# Reading a nanobody interface on dephospho-CoA kinase

An arginine projects from a helix of dephospho-CoA kinase, its charged tip lying beside a patch of nonpolar side chains. It is the landmark of the site studied here, on a target from the Terrabacteria group. All structures and outcomes below are computed predictions rather than measurements, and real binding may differ.

Target sequence: MGIVIGLTGGIASGKSTVSDLFKEYNIPVVDADIVAREVVEPGEPALAGIVDAFGSDILLPDGSLDRQKLGGIIFQDQEKREILNGIVHPVVRERMTADRDRLKTGHPAVVLDIPLLFEGSQLHLVDKVVVVNVDPRIQLERLMQRNKLTEQEALDRINSQMSLADKASRADAVIDNNGSRDETRVQLEKLLLKWNIKEEA

Starting nanobody: EVQLLESGGGEVQPGGSLRLSCAASGFSVGSDPMSWYRQAPGKQREWVSHIIPDGNIEYAESVKGRFTISRDNAKNTLYLQMSSLRAEDTAVYYCARVSEDLYESKLVWGQGTLVTVKP

Residues are numbered sequentially along each chain, without an antibody numbering scheme. In the starting design, binder Asp101 in the CDR3 loop pairs with that arginine, target Arg81. Binder Leu102 and Tyr103 lie against nearby helices, while CDR2 and the framework meet target Ser121, Met162 and Arg170. Each design adds one mutation to the running best, initially this starting sequence.

## CDR2 and the flanks of CDR3

The series opens with p.His50Trp, replacing a CDR2 histidine that rests against target Ser121 and hydrogen-bonds to it. The design is predicted to bind far worse. No reliable bound arrangement emerges, so there are no new contacts to read. The larger indole ring may simply not fit.

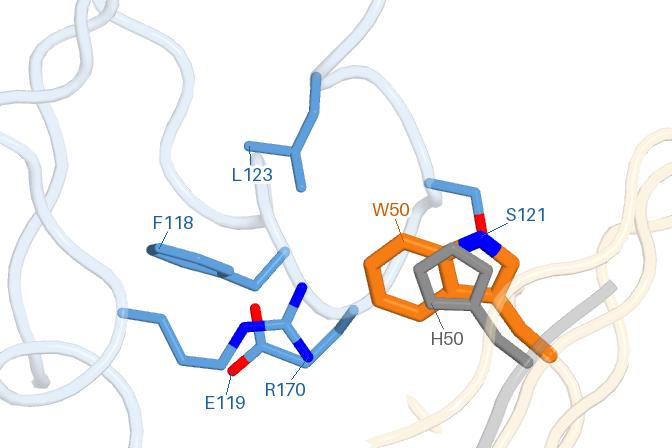
Binder p.His50Trp near target Phe118, Glu119 and Ser121, with the old side chain gray, the new one orange and target residues blue. Throughout, dashed lines are the polar contacts of just the one model drawn; the text goes by what most predictions agree on, which may be fewer bonds.

In CDR3, p.Ser99Ile replaces a serine that has no stable partner on the target. Predicted binding is greatly improved, and this becomes the running best. The isoleucine only grazes target Arg81 and Leu116. Elsewhere, binder Ser28 and Ser31 reach target Glu82, while binder Arg97 trades its salt bridge with Glu82 for a hydrogen bond to target Gln78. With so little direct contact, the isoleucine may act by shaping the loop.

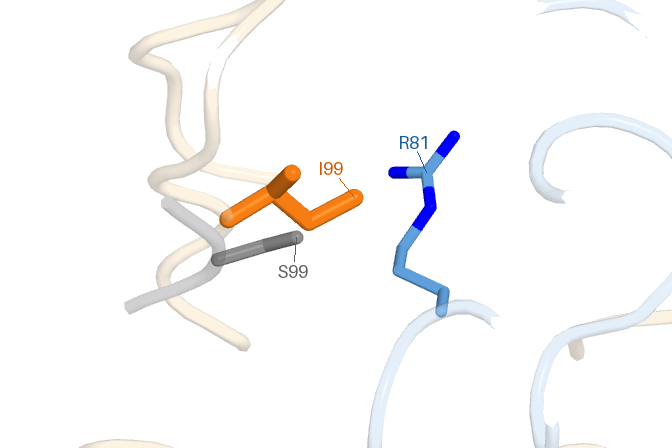
Binder p.Ser99Ile beside target Arg81.

Next door, p.Val98Ala trims a valine lying against target Glu119. This design is predicted to bind worse, so valine stays. Alanine still touches Glu119, and other contacts both appear and disappear, leaving no clear explanation. Valine's extra bulk may help support the loop.

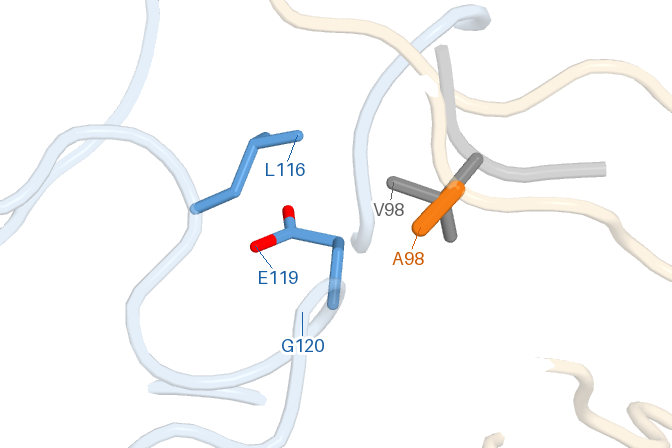
Binder p.Val98Ala with target Leu116, Glu119 and Gly120.

On the other flank of CDR3, p.Leu107Val shortens a leucine that nestles among target Glu119, Ser160 and Gln161 and shares a backbone hydrogen bond with Ser160. Predicted binding is sharply reduced, and leucine is retained. Valine keeps all these partners, so the contacts do not explain the loss. Its shorter reach and earlier branch point may fill the space less well.

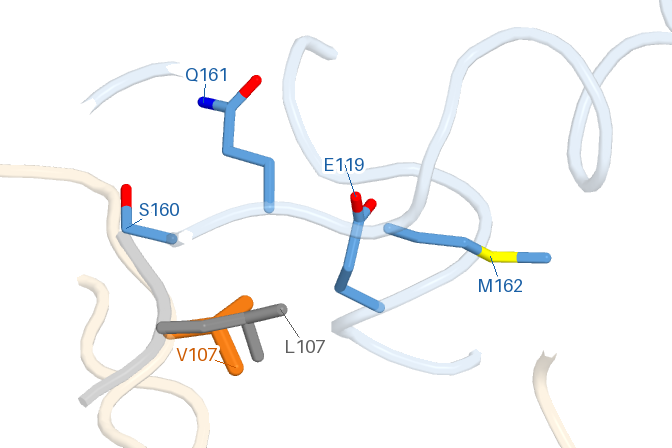
Binder p.Leu107Val among target Glu119, Ser160, Gln161 and Met162.

The mutation p.Glu58Arg reverses the charge of a CDR2 glutamate that forms a salt bridge with target Arg170. Predicted binding is essentially unchanged, and the running best stands. The new arginine leans on target Leu123, while binder His50 leaves target Ser121. Either the new packing offsets the losses or the salt bridge contributes little.

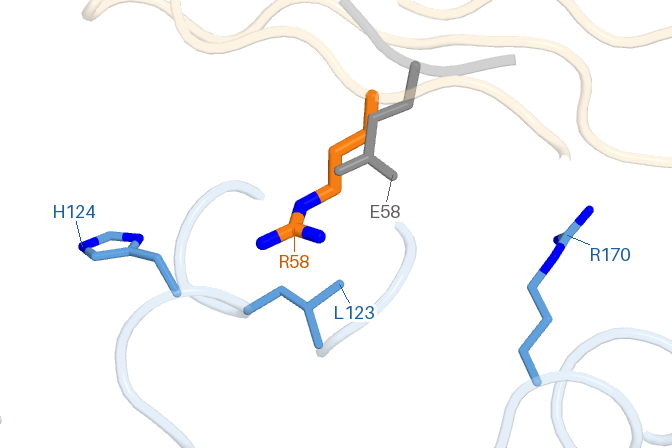
Binder p.Glu58Arg with target Leu123, His124 and Arg170.

At the base of CDR3, p.Arg97Ile removes an arginine that hydrogen-bonds to target Gln78. The design is predicted to bind much worse and is set aside. Isoleucine finds no lasting partner, and binder Val2, Ser31 and Leu102 each lose a contact. The long, polar arginine probably helps seat this edge of the nanobody.

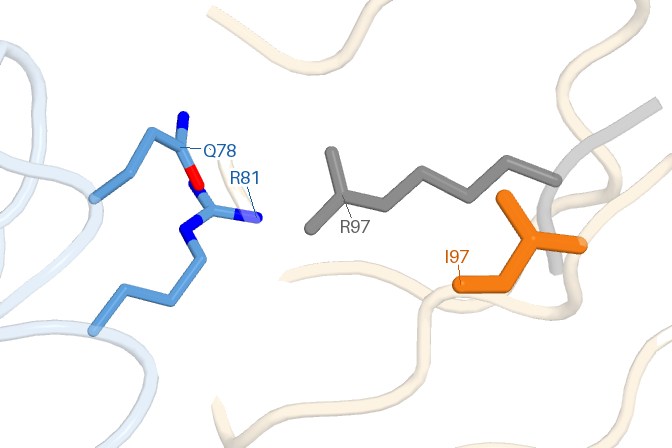
Binder p.Arg97Ile near target Gln78 and Arg81.

Back in CDR2, p.Glu58Ser puts a small, neutral residue in place of the glutamate paired with target Arg170. Predicted binding is improved, and Ser58 joins Ile99 in the running best. Serine only brushes Arg170. Binder His50 shifts from target Ser121 to Glu119, and binder Pro33 meets target Gly120.

Both substitutions at position 58 suggest that the salt bridge is dispensable. Charged groups give up favorable contacts with water to pair, and serine may avoid that cost while leaving its neighbors room to settle.

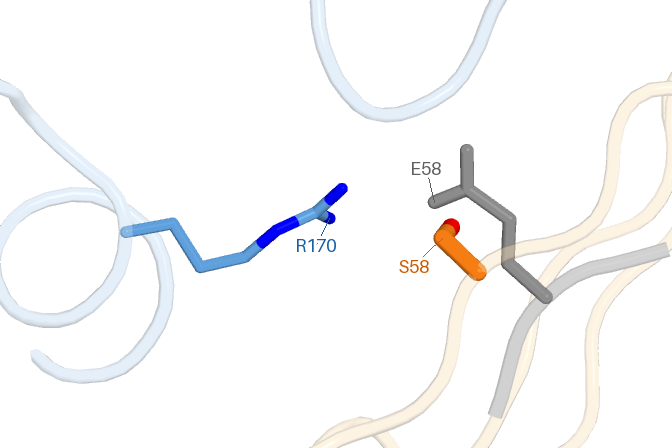
Binder p.Glu58Ser beside target Arg170.

## The middle of CDR3

With p.Glu100Val, a branched, nonpolar residue replaces a glutamate whose backbone hydrogen-bonds to target His89. Predicted binding is greatly reduced, and glutamate stays. The nanobody can no longer be placed on the target with confidence. Valine branches at its beta carbon, right beside the backbone, and may hinder the shape this loop needs.

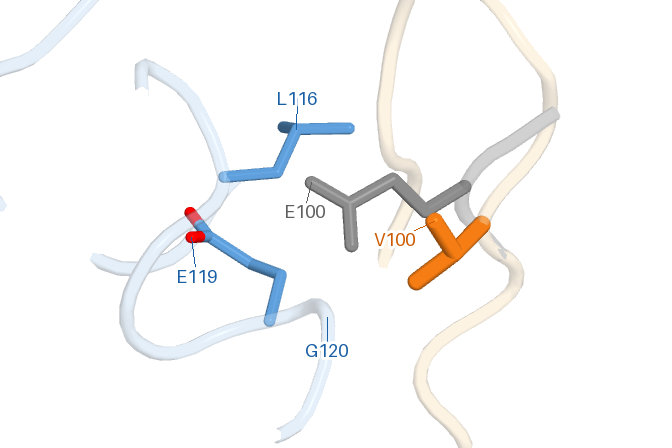
Binder p.Glu100Val with target Leu116, Glu119 and Gly120.

One position along, p.Asp101Tyr exchanges the aspartate that bridges to target Arg81 for an aromatic residue. This design is predicted to bind far worse and is not kept. Tyrosine lies against target Ile74, the salt bridge is gone, and binder Arg97 now sits near the similarly positive Arg81. The aspartate plausibly both anchors the loop and balances the local charge.

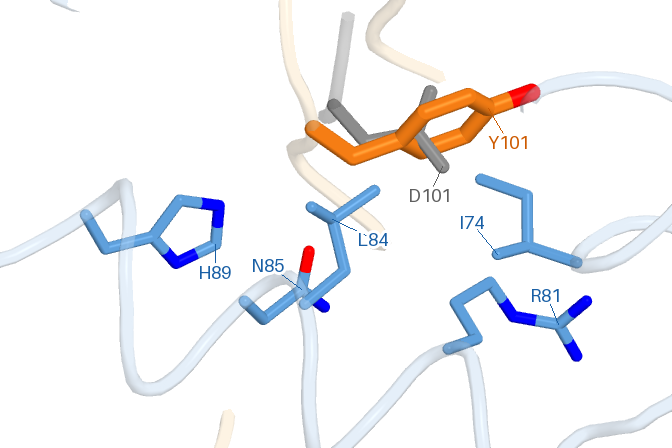
Binder p.Asp101Tyr among target Ile74, Arg81, Leu84, Asn85 and His89.

## The CDR2 rim and the return of CDR3

The mutation p.Asn56Arg lengthens a CDR2 residue that makes no consistent contact with the target. The design is predicted to bind better, and Arg56 is carried forward with Ser58 and Ile99. The arginine rests against target His124, with no other contact changing. Its reach probably extends the interface, and its flat guanidinium group is well suited to lying against a ring.

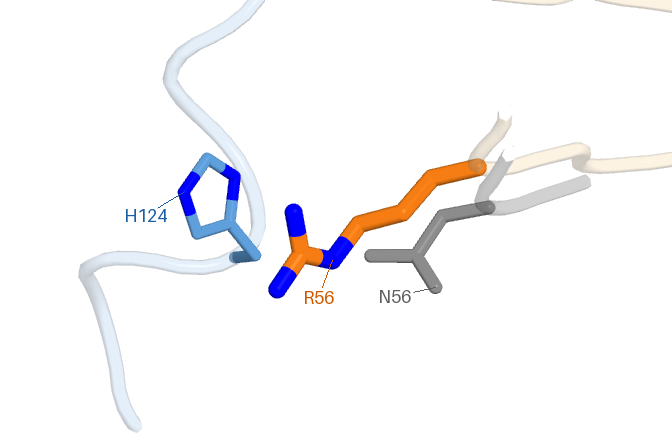
Binder p.Asn56Arg beside target His124.

On this new background, p.Leu107Val again replaces the leucine that contacts target Glu119, Ser160 and Gln161. Predicted binding is strongly reduced, so leucine remains. This time valine keeps only Glu119, and the backbone hydrogen bond to Ser160 is lost. A similar outcome on two backgrounds supports the inference that leucine's length and shape matter.

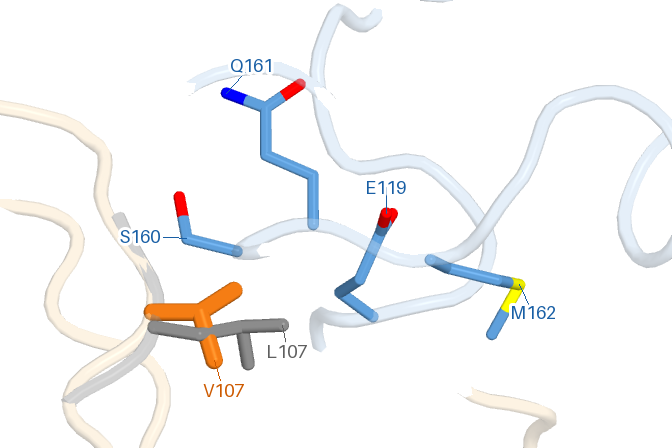
Binder p.Leu107Val with target Glu119, Ser160, Gln161 and Met162.

The adjacent mutation, p.Lys106Asn, alters a lysine that only skims target Leu116 and Ser160. The design is predicted to bind worse and is dropped. Asparagine still grazes Leu116, but binder Leu107 loses its packing and backbone hydrogen bond with target Ser160, which now bonds to binder Trp109. Lysine may therefore matter by positioning its neighbor.

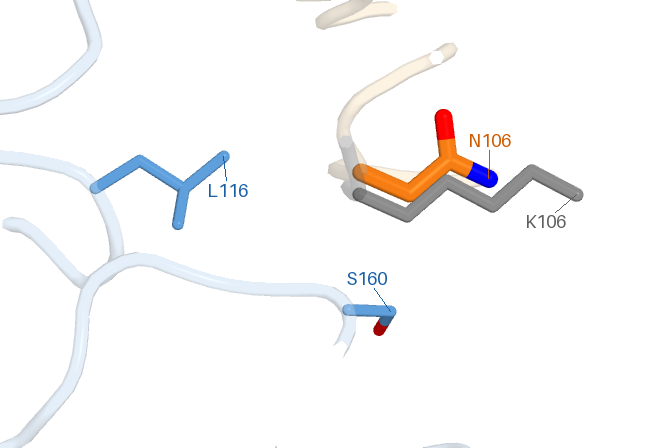
Binder p.Lys106Asn near target Leu116 and Ser160.

## CDR3 and CDR1 against the target helices

In p.Glu100Ile, the glutamate being replaced touches target Leu116 and bonds through its backbone to target His89. Predicted binding is heavily reduced, leaving the running best as it is. Isoleucine keeps the backbone bond but leans on His89 instead of Leu116. Binder His50 also loses its hydrogen bonds to the backbone of target Phe118, Glu119 and Gly120. Like valine, isoleucine is beta-branched and uncharged, and either property could underlie both outcomes.

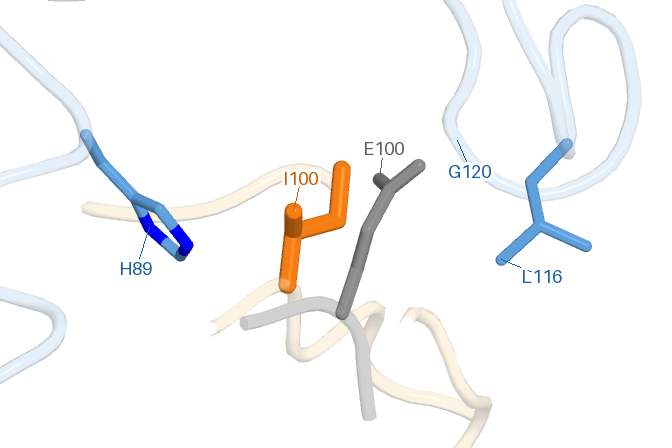
Binder p.Glu100Ile with target His89, Leu116 and Gly120.

The mutation p.Leu102Met puts a more flexible chain where leucine sits against target Val40, Leu84 and Val88. Predicted binding is about the same, and the mutation is not carried forward. Methionine keeps Leu84 and exchanges the valines for target Leu65. This hydrophobic patch seems to accept either shape.

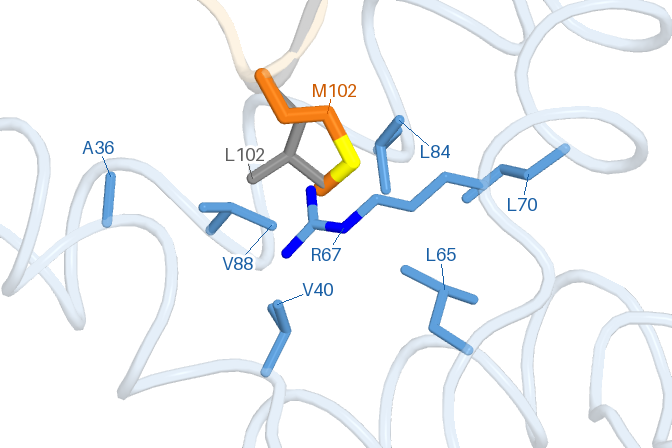
Binder p.Leu102Met among target Val40, Leu65, Leu84 and Val88.

In CDR1, p.Gly26Asn adds a side chain where glycine scarcely reaches target Gln78. There is no clear change in predicted binding, so glycine stays. Asparagine rests on Gln78 and binder Ser31 meets target Glu82, but binder Val2 loses its own contact with Gln78. These changes may roughly cancel.

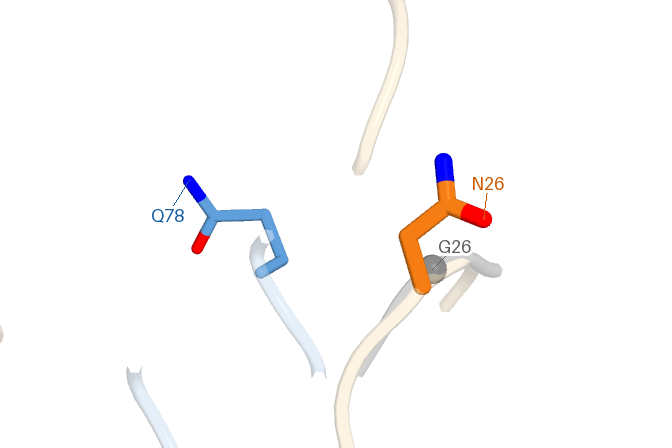
Binder p.Gly26Asn beside target Gln78.

## The whole interface

The best design overall carries p.Asn56Arg, p.Glu58Ser and p.Ser99Ile, and is predicted to bind far better than the starting nanobody. Its interface is modelled with confidence.

Best design: EVQLLESGGGEVQPGGSLRLSCAASGFSVGSDPMSWYRQAPGKQREWVSHIIPDGRISYAESVKGRFTISRDNAKNTLYLQMSSLRAEDTAVYYCARVIEDLYESKLVWGQGTLVTVKP

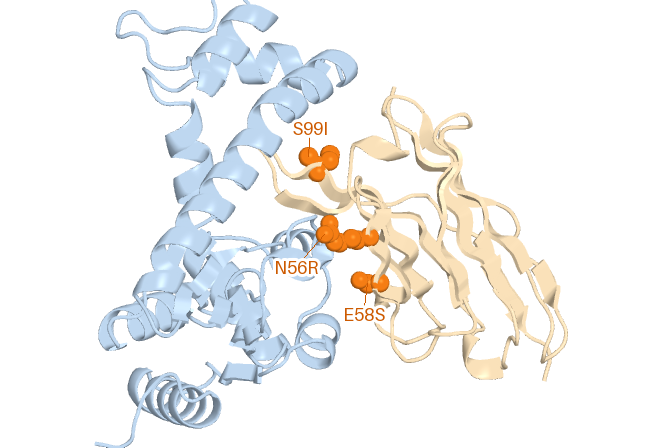
The whole complex, with the target pale blue, the binder pale orange and side chains that differ from the start as orange spheres.

The predictions favor an interface carried mainly by CDR3. Binder Asp101 supplies a negative charge for target Arg81, binder Arg97 a long polar side chain at the loop's base, and binder Leu107 the reach to meet target Glu119, Ser160 and Gln161. Binder position 102 suits leucine or methionine against the hydrophobic patch. Binder Tyr103 and Trp47 also pack against the target, although neither is varied here.

Among the supporting binder positions, the predictions favor valine at 98, isoleucine at 99, glutamate at 100 and lysine at 106. In CDR2 they favor histidine at 50, a long arginine at 56 and a small, neutral serine at 58. They argue against tryptophan at 50, nonpolar beta-branched residues at 97 or 100, tyrosine at 101, and shortening the side chains at 98, 106 or 107.